Interviewer: The starting design is a nanobody with this sequence: EVQLVESGGGLVQPGGSLRLSCVGSGRMDDVSFMGWYRQAPGQEPEFLARINLVGTPEYADSVKGRFTISRDLAKSTVYLQMDYLKPEDTAVYYCNARFYLRKSNAWGQGTQVTVSS

Its target is GTP cyclohydrolase-2 from Nocardia cyriacigeorgica: MSTGLLVGLDASAHRLRRRGQDITVRVAELTDHDGRCTGHLLVIGTPTAGALVRLQFRCLYADLGWDDTKSSNRLTMALDRIQVAGSGVLVYVEQDGRGHGLIGLARHLHNTQHPESPRVAAELPDLRCYRQAAAAVATLGLGSVRLLTDNPAKIAALLRAGVHVTPISLTHHTPTATDTPSAKATVQDPPPLSARSRIER

How does the nanobody sit?

Designer: Numbering each chain sequentially, CDR2 residues L53 and V54 rest on a hydrophobic patch that includes target L5, L6, V43 and L140. Binder S32, N52 and T56 hydrogen-bond to the target backbone, and framework R71 forms a salt bridge with target D10. All structures and effects here come from computational prediction, with nothing measured.

Interviewer: What happens with N52D, L53Y and K103R together?

Designer: N52 hydrogen-bonds to target G141, L53 lies on the hydrophobic patch, and K103 has no stable partner. The combination is predicted to destabilize the complex greatly. No reliable pose emerges; added charge or bulk may be responsible.

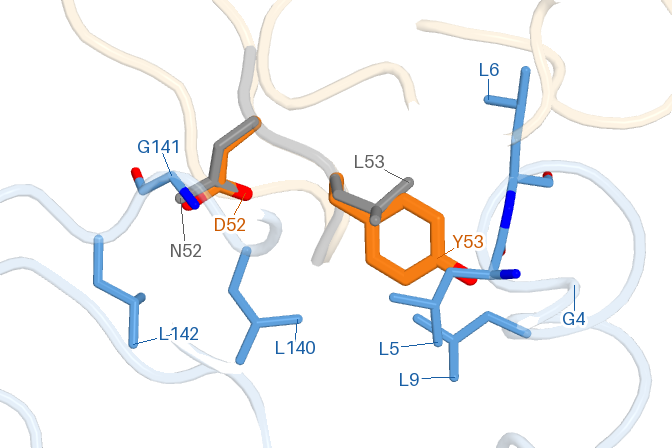
Binder L53Y and N52D overlaid on the earlier pose near target L6, L140 and G141, with old side chains gray, new ones orange and target residues blue. In every panel, a dashed line is a polar contact in that particular model; the text counts only contacts that most of the models share.

Interviewer: And Y100F, in CDR3?

Designer: Y100 only grazes target A138. The mutation is favored by the calculation, so this becomes the parent sequence, the base for further mutations. F100 settles against target A138 and G162, while binder L73 gains target V7. Losing the hydroxyl probably suits this nonpolar spot.

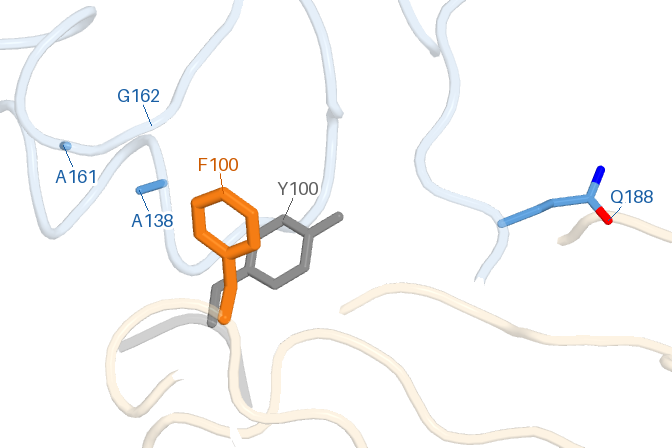
Binder Y100F beside target A138, A161 and G162.

Interviewer: What about S32A with L101I?

Designer: S32, in CDR1, hydrogen-bonds to the backbone of target T139, and L101 leans on target A135. Predicted binding is much weaker, with no dependable placement. Either the missing hydroxyl or isoleucine's different branching could matter.

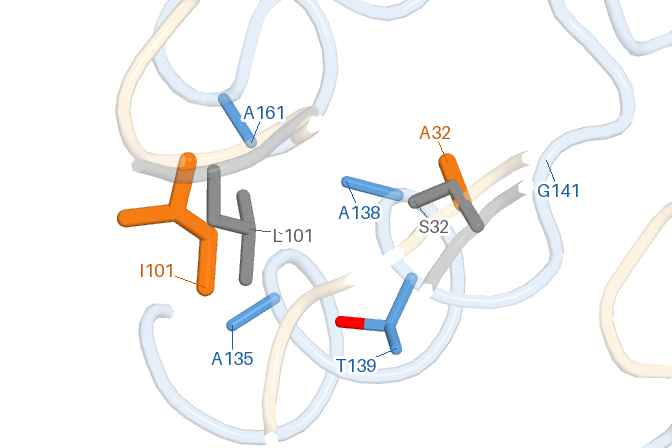
Binder S32A and L101I near target A135 and T139.

Interviewer: And S32G alone?

Designer: This also removes the hydroxyl that reaches target T139. It scores far below the parent sequence, and the pose is uncertain. The serine side chain seems important, though glycine may also loosen the loop.

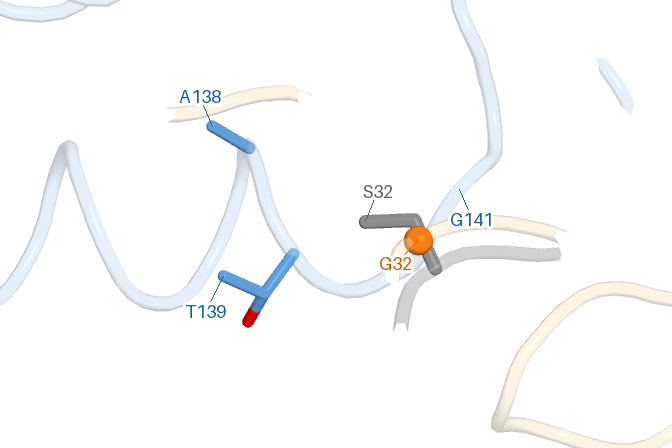
Binder S32G beside target A138, T139 and G141.

Interviewer: How do V31D, F33W and T56A fare?

Designer: V31 brushes target T139, F33 covers target G141, and T56 hydrogen-bonds to target P47 while touching T48. The set is strongly disfavored by the calculation. Without a trustworthy pose, charge, crowding and a lost bond all remain plausible causes.

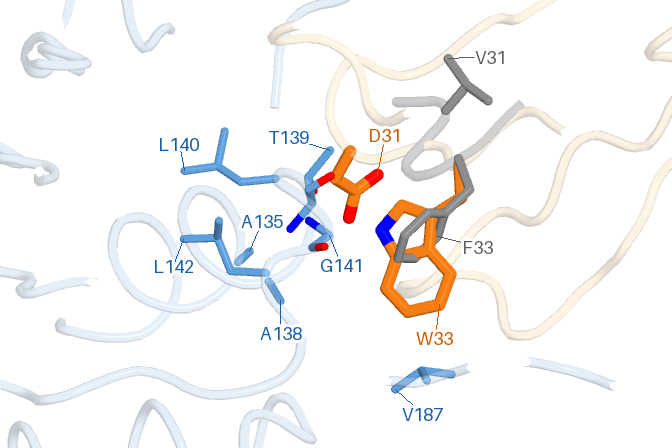
Binder F33W and V31D overlaid on the earlier pose near target T139 and G141.

Interviewer: What does R27K do?

Designer: R27, in CDR1, skims target M1 and T3. Predicted binding is essentially unchanged, and the parent sequence stays. Lysine finds no lasting contact, suggesting a peripheral position.

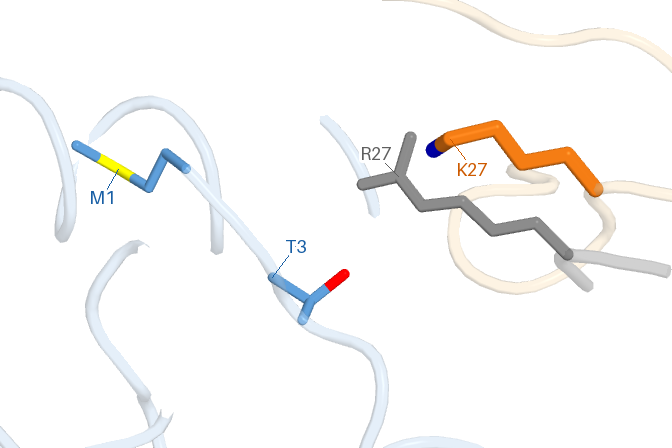
Binder R27K near target M1 and T3.

Interviewer: And R50F, in CDR2?

Designer: R50 lies against target V187. The mutation is predicted to diminish binding sharply, leaving the placement unresolved. A rigid ring may be a poor substitute for a flexible, charged chain near target D189.

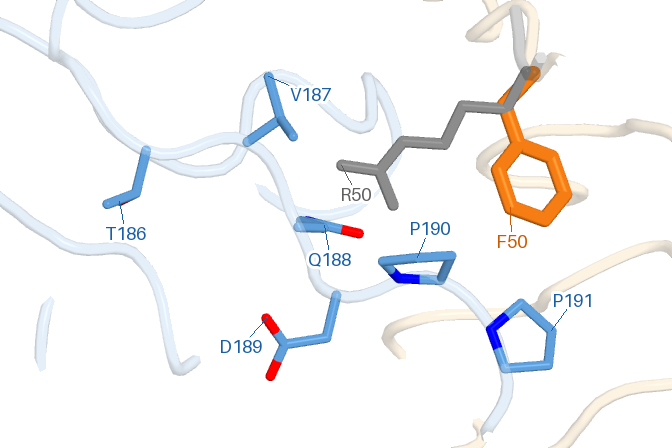
Binder R50F near target V187, Q188 and D189.

Interviewer: What about G55R?

Designer: G55, also in CDR2, lightly touches target T46. Arginine scores far below glycine and yields no convincing pose. The loop may need glycine's small size or backbone freedom.

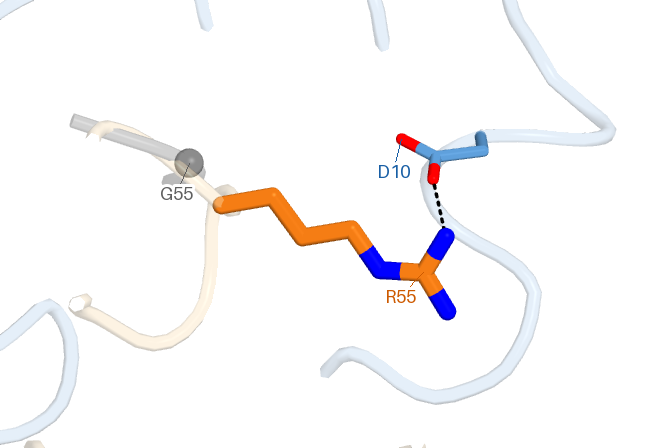
Binder G55R with target D10.

Interviewer: Suppose S32T comes with L53F.

Designer: S32 bonds to target T139; L53 contacts target L6, T139 and L140, with a backbone hydrogen bond to the last. The pair scores about level with the parent sequence and is not kept. Both bonds disappear, but T32 stays close, F53 retains the packing, and binder N52 gains a bond to the backbone of target L140. Similar chemistry appears tolerable, perhaps through compensation.

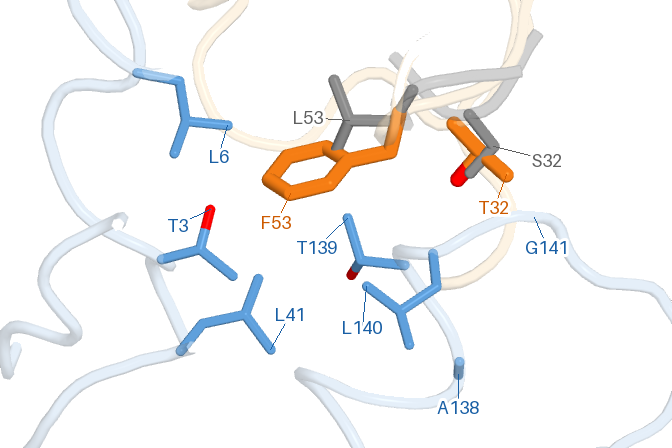
Binder L53F and S32T among target L6, T139 and L140.

Interviewer: And R50V?

Designer: This shortens the side chain resting on target V187. Predicted binding is weaker. Valine makes no consistent contact, so, taken with the phenylalanine result, both reach and polarity may count.

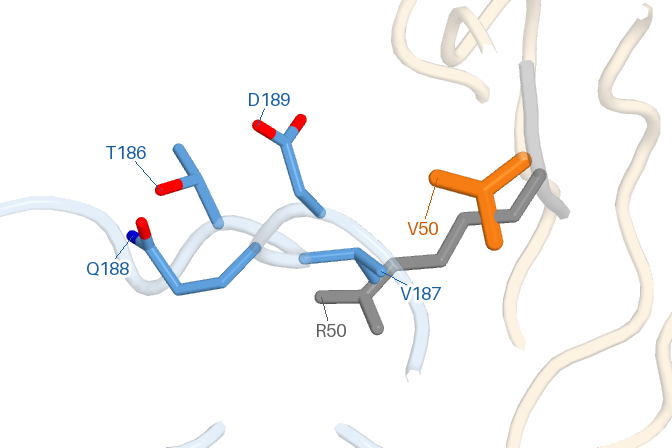
Binder R50V near target V187 and D189.

Interviewer: What follows from V31N and V54W?

Designer: V31 grazes target T139. V54 nestles among target V43, P47 and L140, its backbone bonding to target R26. This step is predicted to destabilize the complex severely, and no clear pose results. Tryptophan may overfill the site, though its effect is not isolated.

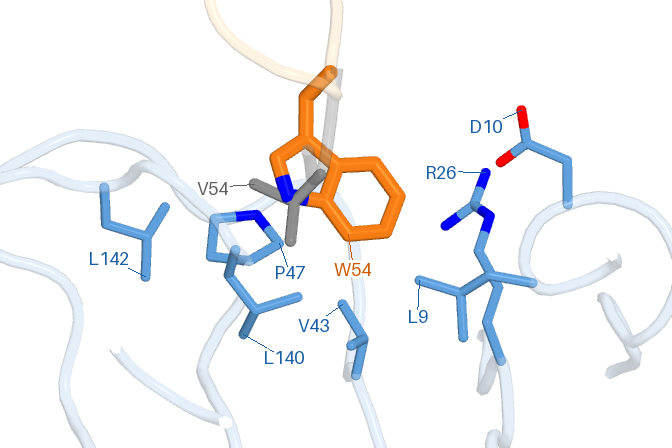
Binder V54W among target R26, V43, P47 and L140.

Interviewer: How about D29Y with T56N?

Designer: D29, in CDR1, rests on target T3, while T56 engages target P47 and T48. The pair is predicted to boost binding, and both enter the parent sequence. N56 preserves threonine's contacts, Y29 only brushes target S2, T3, L5 and L6, and binder L73 trades target V7 for D10. These contacts do not clearly explain the gain.

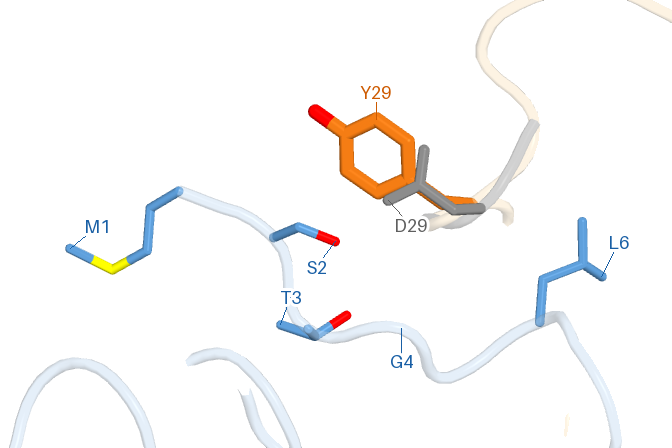
Binder D29Y beside target S2, T3 and L6.

Interviewer: And L101Y?

Designer: L101, in CDR3, sits against target A135 in a helix. Predicted binding is far weaker, with no credible arrangement. The larger ring probably fits poorly against that helix.

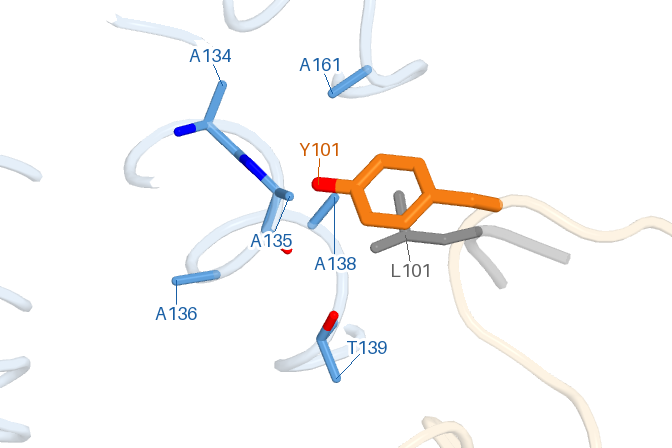
Binder L101Y overlaid on the earlier pose near target A135 and A138.

Interviewer: What if N56T and F100Y restore those starting residues?

Designer: N56 contacts target P47 and T48, and F100 contacts target A138 and G162. The double reversal scores far below the parent sequence. Those contacts persist, and Y100 even adds a hydrogen bond to the backbone of target G162, but the pose shifts. Accommodating the hydroxyl may be costly, consistent with Y100F earlier, although N56T could contribute.

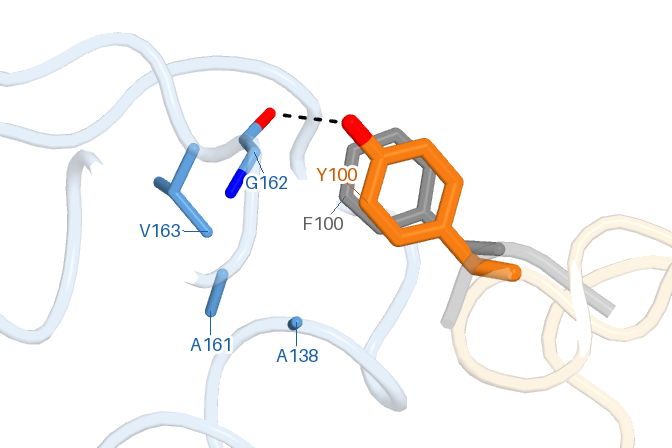
Binder F100Y beside target A138 and G162.

Interviewer: What about Y29D, D30G and R98F?

Designer: Y29 skims the target's N-terminus, D30 grazes target T139, and R98, in CDR3, lacks a regular partner. Together they are predicted to stabilize the complex, and all three are carried forward. D29 and G30 make only light contact, while F98 meets target P190. Binder R50 gains a salt bridge to target D189, and binder W107 reaches target L193. A better grip on this loop is a plausible reason, but no single mutation earns the credit.

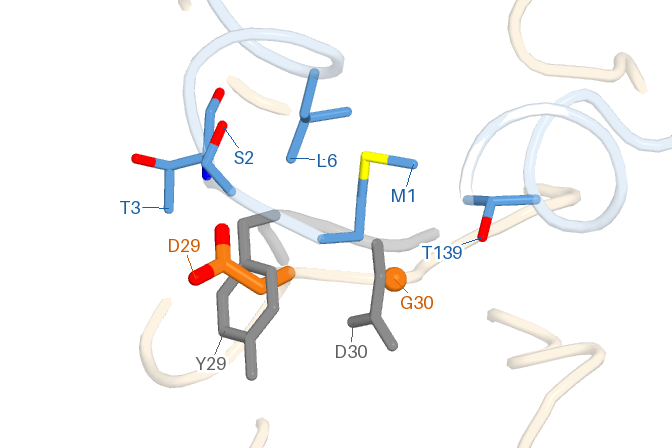
Binder Y29D and D30G near target S2, T3 and T139.

Interviewer: And G30N, L53G and E58R?

Designer: G30 brushes target T139, L53 covers target L5, L6, T139 and L140, and E58, in CDR2, has no persistent contact. The calculation heavily disfavors this step. The pose moves, N30 and G53 hydrogen-bond to the backbones of target L5 and L140 respectively, and R58 pairs with target D189. These polar gains apparently cannot replace leucine's packing and binder V31's lost contact with target L6.

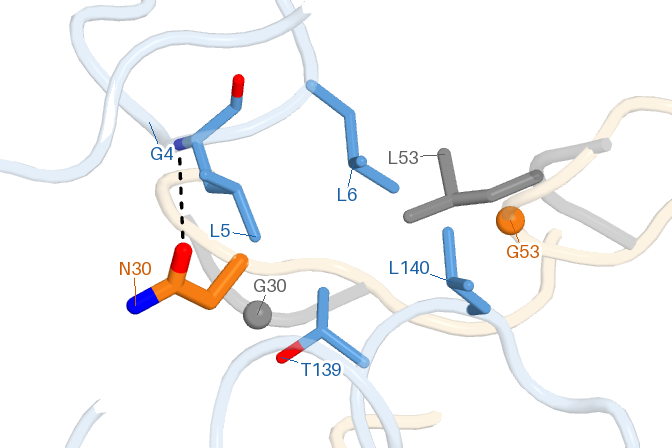
Binder L53G and G30N near target L5, L6 and L140.

Interviewer: How do R50K, L53R and L101N compare?

Designer: R50 bonds to the backbone of target Q188 and pairs with D189, L53 occupies the hydrophobic patch, and L101 touches target A135 and A138. They are predicted to diminish binding greatly. K50 keeps only the salt bridge, R53 retains target L6 and L140, and N101 hydrogen-bonds to target A135 and T139. Binder V31 and L73 both lose target L6. Burying polar groups where leucines sat is probably expensive.

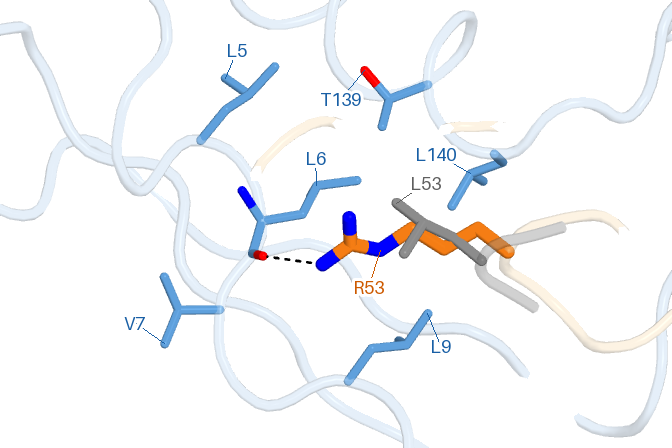
Binder L53R among target L5, L6 and L140.

Interviewer: And F33V, F98Y and F100V?

Designer: These phenylalanines lie against target G141, P190, and A138 with G162, respectively. The variant scores below the parent sequence. V33 hardly reaches target G141, Y98 loses target P190, and V100 keeps only target A138. Binder S32 also loses its hydrogen bond. Reduced packing is a likely cause, though the effects cannot be separated.

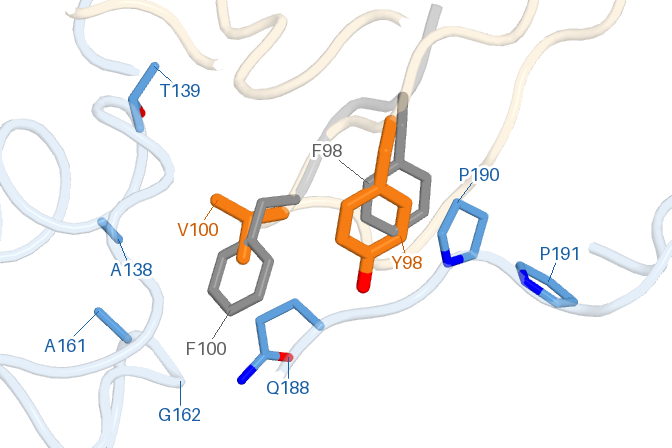
Binder F100V and F98Y near target A138, G162 and P190.

Interviewer: Which design comes out best overall?

Designer: The one carrying D30G, T56N, R98F and Y100F, with position 29 back to aspartate. It scores far above the start, and its interface is predicted with confidence. Its sequence is: EVQLVESGGGLVQPGGSLRLSCVGSGRMDGVSFMGWYRQAPGQEPEFLARINLVGNPEYADSVKGRFTISRDLAKSTVYLQMDYLKPEDTAVYYCNAFFFLRKSNAWGQGTQVTVSS

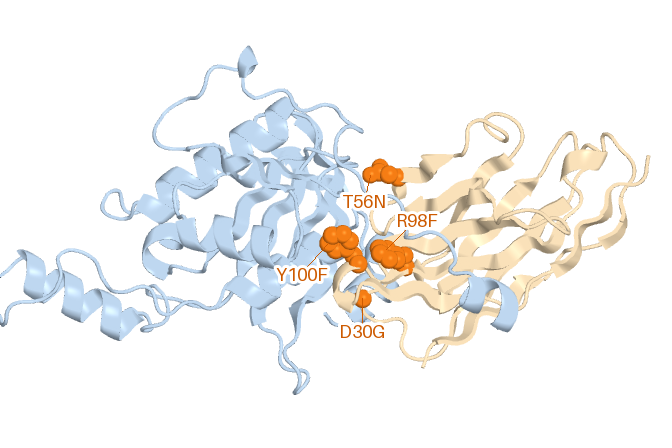
The whole final complex, with the target pale blue, the binder pale orange and side chains that differ from the start as orange spheres.

Interviewer: So what does this target want from a binder?

Designer: The predictions favor a hydrophobic center, with binder L53 and V54 on the patch around target L6 and L140, and binder L101 against target A135. They favor phenylalanines at binder positions 33, 98 and 100, covering target G141, P190 and A138, with the clearest evidence at 100.

Around that center, they favor small, neutral polar side chains at binder 32, 52 and 56 to meet exposed target backbone, glycine at 55, and arginine at 50 to reach target Q188 and D189.

They argue against stripping the side chain from 32, placing hydrophobic residues at 50, or adding bulk at 55 or 101. Combined mutations also caution against tryptophan at 54 and glycine or charge at 53. Variants that gain hydrogen bonds or salt bridges while giving up hydrophobic packing are predicted to bind more weakly.